The target is a carbonic anhydrase from the bacterium Chitinophaga oryziterrae, possibly one domain of a longer protein. Enzymes of this family interconvert carbon dioxide and bicarbonate.

Target sequence: MRPRQDAQTIKKLGFGQKPFATIVSCSDSRVPNELIFDQGLGDLFIIRTAGQVSSAASYGSMEYAVLKLYTRLIVVLGHTDCGAVAAAVQRPEDVPGHIVTLINEIKPAVAKCANMPGDPVNNAVRQNVIDQVSALRDLDPILQKKYVKGEILIVGAVYNIHTGKVEFLDETMQDLPEKTK

The binder is a 63-residue miniprotein: one long helix, then a three-stranded sheet.

Starting binder sequence: QELSVGEKVYLLIMNAINQYRLVRKKKGDATESVELRFSPDLVYRVTATKKDGKITATVERIQ

Backbone model:
């Protein structure tokens, strides 16, 4: 049950349904509530995993949000100094249990950044968000078709845990589709 | 009437996209910003900056 939901507020925004965002973010407790979650209980659809790594269940949840909750916007939200990304950068030989699946999903982004100057963890954080956005934009049968038609937007951002700023990544903001007539 | 948390987040993100688009259309370096005041003690600044061809769009709580 969603507390304090006001149907007239939703209609004021010009939708017959609740127009809100789906946030795909890290489960790290340092991701601040003030920007993503105002002090009340939210009506956001949020998917959290370590390193915002997507799986079949994550994809199903996003498709559900688009089809049944009428989400028009998906944001992949990474953060600086992400521990899951740091673990992937270290290329550990023995990874316990199912943590290896998270690291394996991040490794392609780490490989793309191998020769970049600067902080290897935060370079990979940025690249991982870019890669996850691209994967969602190409995801059949639902997200890809709606994205291409401009019915949903899919973008990436990084929360800087040191400054408190959310940066929307240029690589994911270019050539966003507009809704076809 | 008071916006829900989800409505506030949606507006912040859509305004980040809009500021990004404004600076993208401009030649050379540029900055565009808007403040979204949801209450006297809840204010965000949404800024897009184009510098040397690279655009950065940010959201920051300022109140």
């Amino acid at each position: 049950m969603r507390p304090r939901q006001d149907a007239q507020t939703i209609k004021k925004l010009g939708f017959g349904q609740k127009p809100f965002a789906t946030i795909v973010s890290c489960s790290d407790s340092r991701v601040p509530n003030e920007l993503i979650f105002d002090q009340g209980l939210g009506d956001l659809f949020i998917i959290r995993t370590a390193g915002q790594v997507s799986s079949a269940a994550s994809y199903g949840s996003m498709e559900y949000a688009v089809l049944k909750l009428y989400t028009r916007l998906i944001v992949v939200l990474g953060h600086t100094d992400c521990g899951a990304v740091a673990a992937a950068v270290q290329r550990p030989e023995d990874v316990p249990g199912h943590i290896v699946t998270l690291i394996n999903e991040i490794k392609p982004a780490v490989a793309k950044c191998a020769n970049m100057p600067g902080d290897p963890v935060n370079n990979a954080v940025r690249q991982n968000v870019i890669d996850q956005v691209s994967a969602l934009r190409d995801l059949d049968p639902i997200l890809q078709k709606k994205y291409v038609k401009g019915e949903i937007l899919i973008v990436g951002a990084v929360y800087n845990i040191h400054t408190g700023k959310v940066e929307f990544l240029d690589e994911t903001m270019q050539d966003l589709p507009e809704k076809t007539k | 009437q008071e916006l829900s948390v989800g409505e506030k987040v949606y507006l912040l993100i859509m305004n980040a996209i809009n500021q990004y688009r404004l600076v993208r259309k401009k030649k050379g370096d540029a900055t565009e910003s808007v403040e979204l005041r949801f209450s006297p003690d809840l204010v965000y600044r949404v800024t897009a900056t184009k510098k040397d061809g690279k655009i950065t769009a940010t959201v920051e709580r300022i109140q």

Every structure and every outcome below is a model's prediction; none has been tested by experiment.

The site on the target mixes two characters. Its floor is nonpolar, built from L44, L73, V75, L153 and F168, with M173 and L176 to one side. Around it lie charged residues: D38 and D43, K18, K165 and E167, D170 and E178. In the starting model, the binder's helix covers the floor through V5, V9, Y10, I13, M14, A16 and I17. Its third strand runs alongside the target's strand at 164–168, where A57 and V59 pair backbone to backbone with target F168 and V166.

Each variant below is compared with the parent, the best design so far.

## Variant 1: positions 18, 35 and 37

The mutations are N to R at position 18 in the helix, and E to D at position 35 and R to Q at position 37, both in the first strand. Predicted affinity is far lower, so the starting design remains the parent. None of the three residues has a steady contact with the target before or after the change. The interface contacts therefore don't explain the drop, and nothing here says which mutation matters.

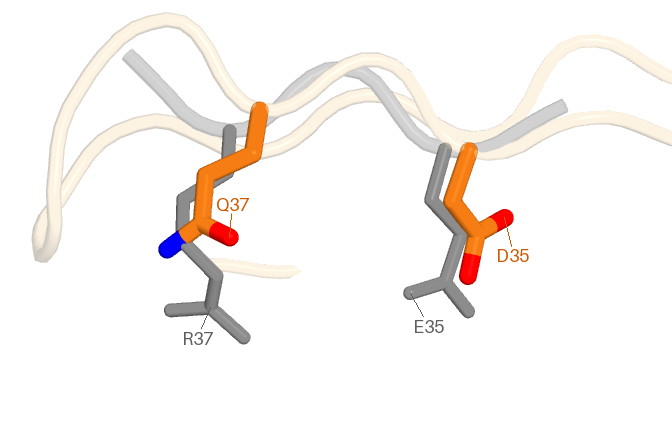
Close-up of R37Q and E35D, old side chains in gray and new ones in orange; target residues are shown in blue in these views, but none is close enough to be drawn here. These views use one predicted model apiece and draw its polar contacts as dashes; the text counts only contacts that most of the models share.

## Variant 2: positions 7 and 17

Two helix residues change: E to K at position 7 and I to A at position 17. The variant comes out far behind in the prediction, and the parent stays. In the parent, binder E7 sits against target I10, while I17 rests on M173 and L176. The variant's modelled pose is too uncertain to read new contacts from. One plausible inference is that alanine at 17 offers too little nonpolar surface to M173 and L176, but the two mutations are not separated.

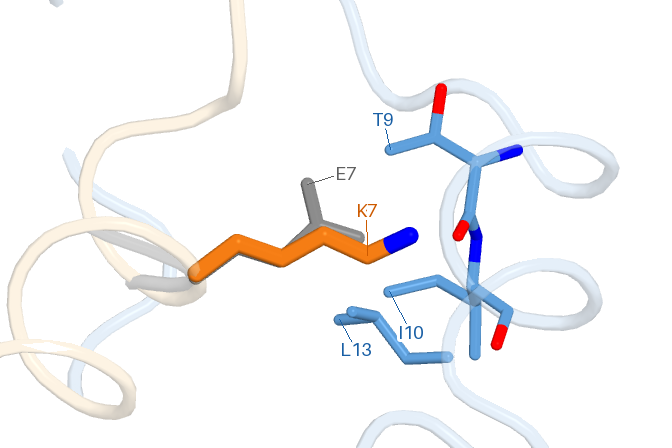
Close-up of E7K, with the variant laid onto the earlier design's pose, near target residues T9, I10 and L13.

## Variant 3: positions 5 and 13

V to A at position 5 and I to V at position 13 both trim nonpolar side chains on the helix. Predicted affinity is higher, and this variant becomes the new parent. Binder V5 touches target D38, G42 and L44; A5 keeps only L44. I13 meets L73, V75 and F168; V13 keeps L73 and F168. Both positions stay nonpolar, yet contacts are lost, so the contact picture doesn't account for the gain. Nor can it be assigned to either mutation alone.

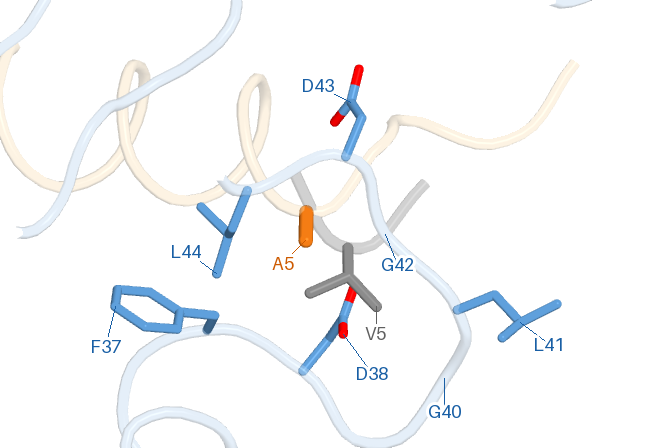
Close-up of V5A, near target residues F37, D38, G40, L41, G42, D43 and L44.

## Variant 4: positions 57 and 61

In the third strand, A becomes F at position 57 and R becomes W at position 61. The prediction puts this variant far behind, and the parent is kept. Binder A57 pairs through its backbone with target F168, while R61 makes only glancing contact with E34, L35 and Q39. No dependable pose emerges for the variant. Phenylalanine is much larger than alanine, so it may crowd the strand pairing, though W61 could equally be involved.

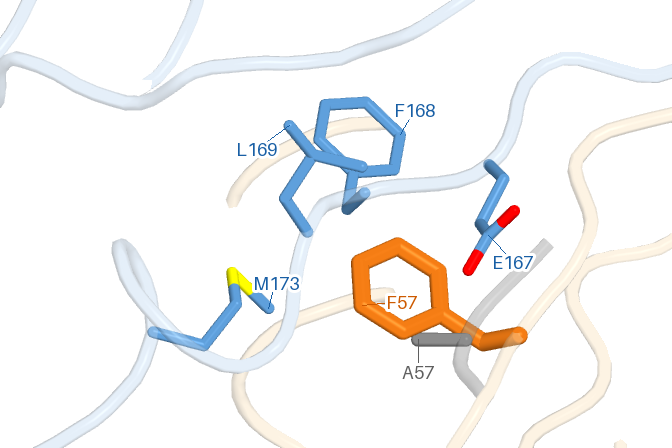
Close-up of A57F, with the variant laid onto the earlier design's pose, near target residues E167, F168, L169 and M173.

## Variant 5: positions 5 and 7

The helix takes A to Y at position 5 and E to K at position 7. Predicted affinity is far lower; the parent is unchanged. Binder A5 touches target L44, and E7 lies against K18 and P19. In the variant the whole pose shifts: Y5 now lies against Q39 and D43, with its backbone hydrogen-bonded to Q39, and K7 moves to F20. Binder K8 also gains a hydrogen bond to the backbone of D38. These new contacts don't rescue the prediction. Tyrosine's bulk may be what displaces the helix, but K7 changes at the same time.

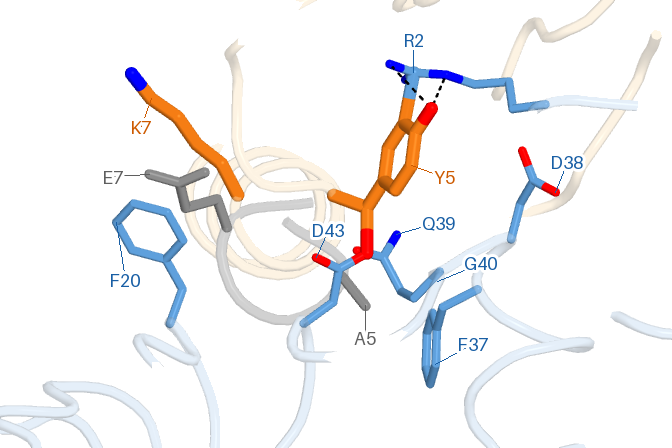
Close-up of A5Y and E7K, near target residues R2, F20, F37, D38, Q39, G40 and D43.

## Variant 6: positions 9 and 16

V to W at position 9 and A to K at position 16 both fall on the helix face that meets the target. The variant lands far behind the parent, which carries on. Binder V9 sits on target A21, and A16 on F168. The variant's pose can't be trusted in detail. A likely problem is that lysine brings a positive charge to a nonpolar patch, but the much larger W9 may be just as harmful.

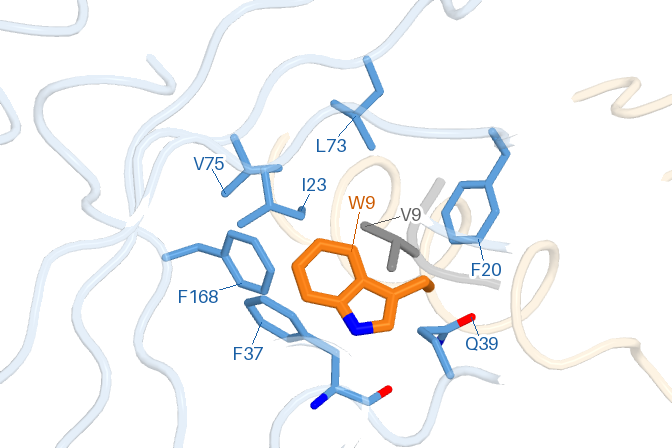
Close-up of V9W, near target residues F20, I23, F37, Q39, L73, V75 and F168.

## Variant 7: positions 5 and 12

Here A becomes M at position 5 and L becomes F at position 12, again in the helix. Predicted affinity falls a long way, and the parent holds. Binder A5 touches target L44; L12 has no steady contact. The model gives no reliable pose for either new side chain. Methionine is nonpolar, so polarity is not the issue at position 5; its greater length may be, although F12 is not ruled out.

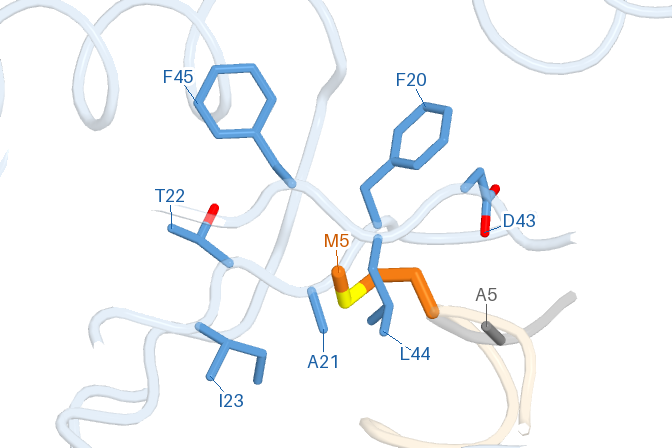
Close-up of A5M, with the variant laid onto the earlier design's pose, near target residues F20, A21, T22, I23, D43, L44 and F45.

## Variant 8: positions 6, 13 and 17

Three helix mutations come together: G to E at position 6, V to I at position 13 and I to Y at position 17. The variant is far behind in the prediction, so the parent stands. Binder G6 gives a backbone hydrogen bond to target D43, V13 covers L73 and F168, and I17 rests on M173 and L176. None of these contacts can be followed into the variant, whose pose is unreliable. Glutamate at 6 would put a negative charge near D43, a probable source of repulsion, but the share of each mutation is unknown.

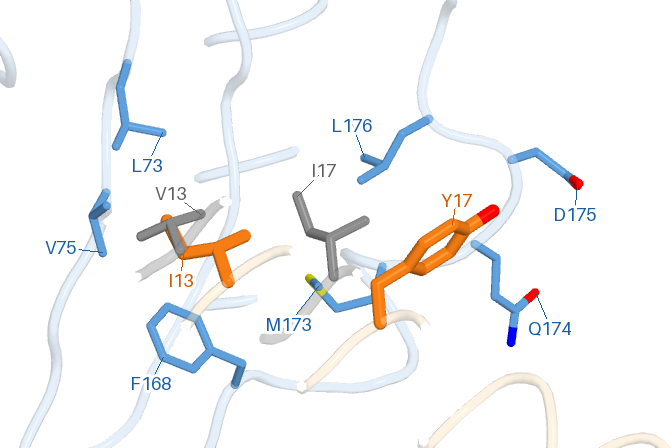
Close-up of V13I and I17Y, near target residues L73, V75, F168, M173, Q174, D175 and L176.

## Variant 9: positions 19, 42 and 49

Q to L at position 19 is in the helix; L to E at position 42 and T to V at position 49 are in the second strand. Predicted affinity is higher, and this variant becomes the parent. Positions 19 and 49 have no steady target contact in either design. Binder L42 only grazes target D38, whereas E42 sits against it with the same negative charge. That contact should be unfavorable, so it doesn't explain the gain, and the three mutations are not told apart.

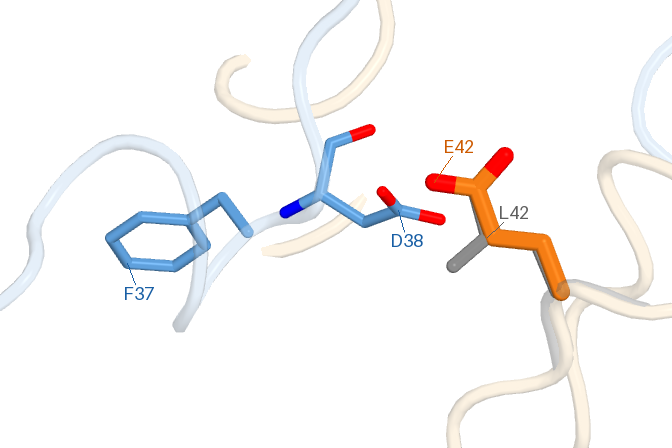
Close-up of L42E, with the old binder laid onto the new pose, near target residues F37 and D38.

## Variant 10: positions 35, 37 and 42

E to D at position 35 and R to Q at position 37 return in the first strand, now with E to L at position 42. The prediction is about level with the parent, which is kept. Binder E35 barely reaches target P3, but D35 forms a salt bridge with R4, touches R2 and pairs by backbone with P3 and Q5. Q37, replacing an R without steady contact, meets R4 and pairs with Q5. L42 only grazes D38, and K8 gains a salt bridge to D38. The added contacts bring no predicted benefit.

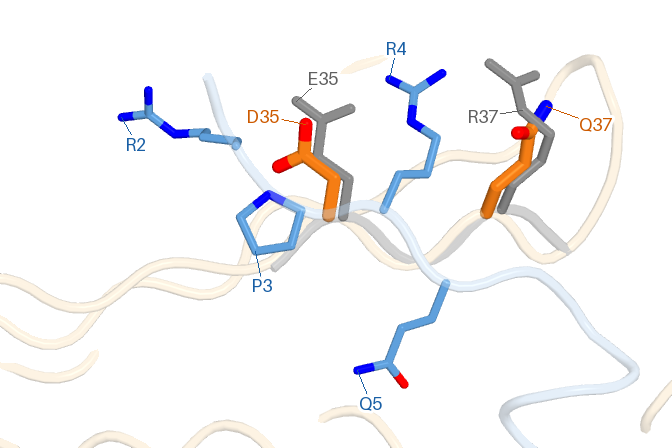
Close-up of E35D and R37Q, near target residues R2, P3, R4 and Q5.

## Variant 11: positions 7 and 13

E to K at position 7 is paired with V to A at position 13, both in the helix. Predicted affinity is lower, and the parent remains. Binder E7 lies against target K18; K7 lies against P19 instead. V13 touches L73 and F168, while A13 keeps only F168. The smaller alanine probably covers too little of the nonpolar floor, though the charge reversal at 7 may contribute.

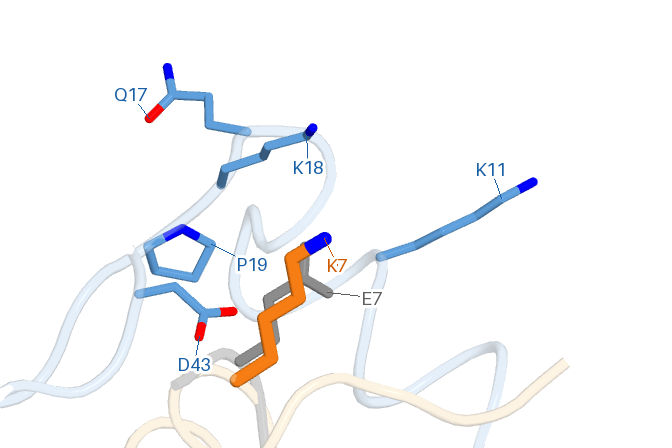
Close-up of E7K, near target residues K11, Q17, K18, P19 and D43.

## Variant 12: positions 33, 35 and 42

The first strand takes S to T at position 33 and E to D at position 35; the second takes E to L at position 42. The variant matches the parent in the prediction and does not replace it. Position 33 has no steady contact either way, and D35 loses E35's slight touch on target P3. L42 removes the like charge beside D38 but only grazes it. Relieving that repulsion gives no visible gain in this combination.

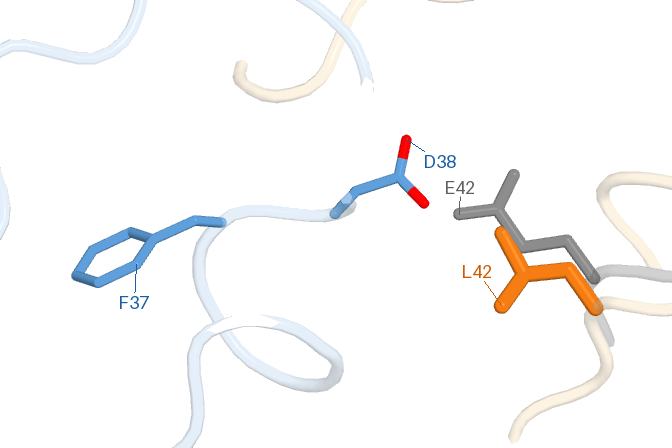
Close-up of E42L, near target residues F37 and D38.

## Variant 13: positions 33, 39 and 42

S to T at position 33, S to A at position 39 and E to L at position 42 make up this variant. It comes out neither ahead nor behind, and the parent stays. Binder T33 just reaches target R2, while position 39 has no steady contact before or after. L42 has no steady contact with D38, but K8 now forms a salt bridge with it. The swap of contacts appears to leave the balance unchanged.

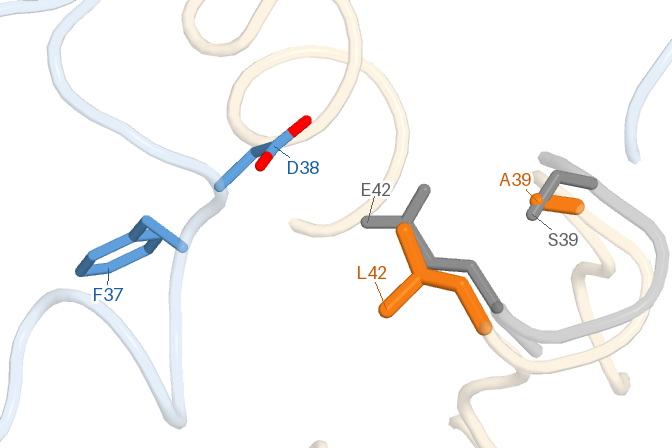
Close-up of E42L and S39A, near target residues F37 and D38.

## Variant 14: positions 26 and 35

K to R at position 26, in a loop, joins E to D at position 35 in the first strand. Predicted affinity is essentially unchanged, so the parent is retained. Position 26 has no steady target contact with either residue. Binder E35 grazes target P3, and D35 grazes Q5. Both mutations preserve charge, which fits the flat result.

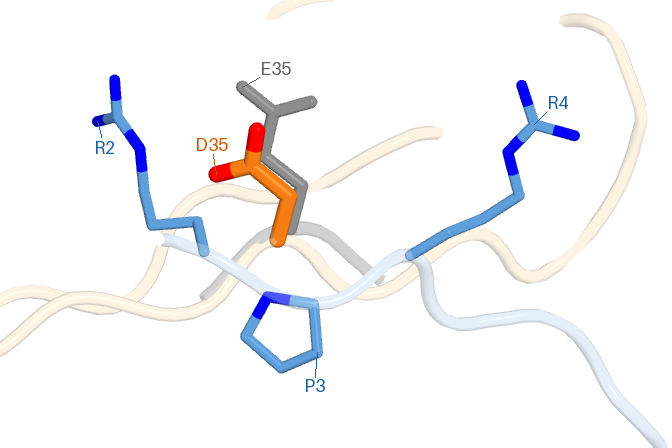
Close-up of E35D, near target residues R2, P3 and R4.

## Variant 15: positions 37 and 42

R to Q at position 37 and E to L at position 42 are tried as a pair. The prediction again shows no real difference, and the parent is kept. Binder Q37 touches target R4, where R37 has no steady contact. L42 still sits against D38, now without like charge. K8 forms a salt bridge with D38, and E7 reaches F15. More contacts, even sensible ones, need not mean higher predicted affinity.

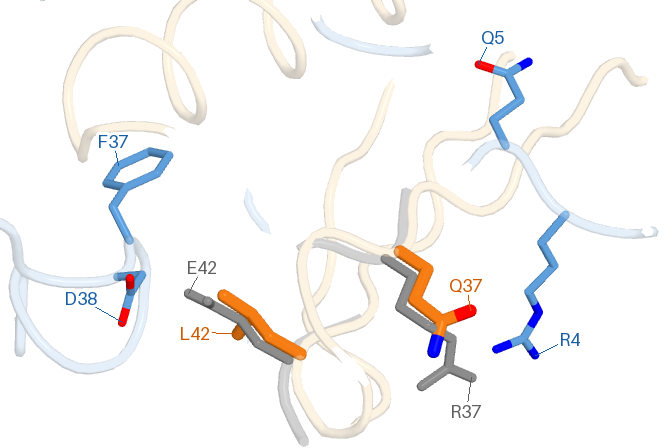
Close-up of R37Q and E42L, near target residues R4, Q5, F37 and D38.

## Variant 16: positions 7, 16 and 20

Three helix residues change: E to L at position 7, A to V at position 16 and Y to F at position 20. The variant is level with the parent, which stays in place. Binder E7 lies against target K18, L7 against F20. V16 keeps A16's contact with F168. F20 loses Y20's hydrogen bond to D170 but still touches D170 and M173, and adds F168. Salt bridges appear from K8 to D38 and R24 to D170, while I17 loses M173. Gains and losses may simply offset.

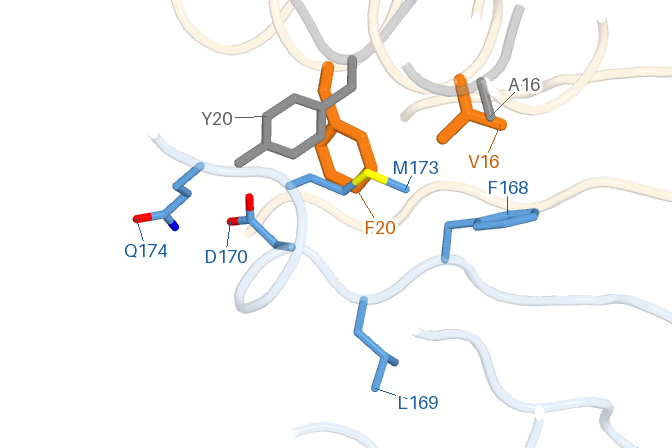
Close-up of Y20F and A16V, near target residues F168, L169, D170, M173 and Q174.

## The final design

The best design is the parent set by variant 9. It carries V5A, I13V, Q19L, L42E and T49V, and its predicted affinity is far higher than the starting design's.

Final binder sequence: QELSAGEKVYLLVMNAINLYRLVRKKKGDATESVELRFSPDEVYRVTAVKKDGKITATVERIQ

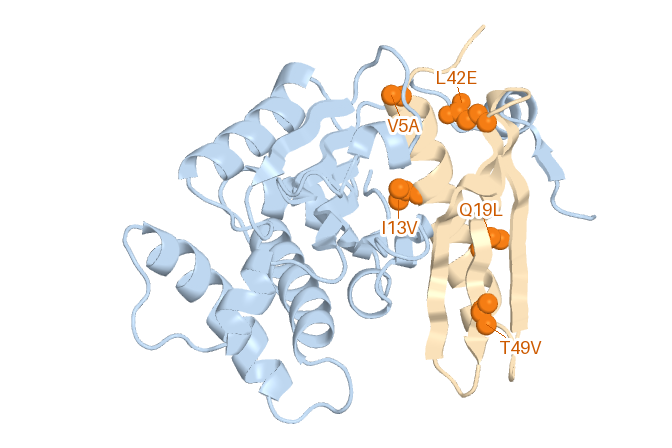
The whole final complex, target in pale blue and binder in pale orange, with the side chains that differ from the start as orange spheres.

## What this target wants from a binder

The predictions favor a helix with a nonpolar face of well-chosen size. V9, Y10, V13, M14, A16 and I17 carry it, over target L44, L73, L153, F168, M173 and L176. Position 13 does best with valine: isoleucine and alanine both appear in variants that fall behind, though never alone. Isoleucine suits 17, where alanine and tyrosine both accompany large losses. Position 16 tolerates valine, while lysine appears only in a failing pair. Position 5 seems to want a small residue, since tyrosine and methionine each come with a large drop.

Around that core, polar contacts help define the fit: S4 and G6 near target D43, Y20 at D170, R21 at E178. Y20 is not essential in the prediction, as phenylalanine holds level in company. The third strand should keep its backbone pairing at 57 and 59, with a small residue at 57 the safer choice, and E60 facing K165.

Avoid lysine at position 7, which is behind in all three of its combinations, whereas leucine there is tolerated. Treat position 42 as open: glutamate arrives with a gain, yet going back to leucine costs nothing visible in four combinations. Since most mutations here travel together, these are leanings rather than rules.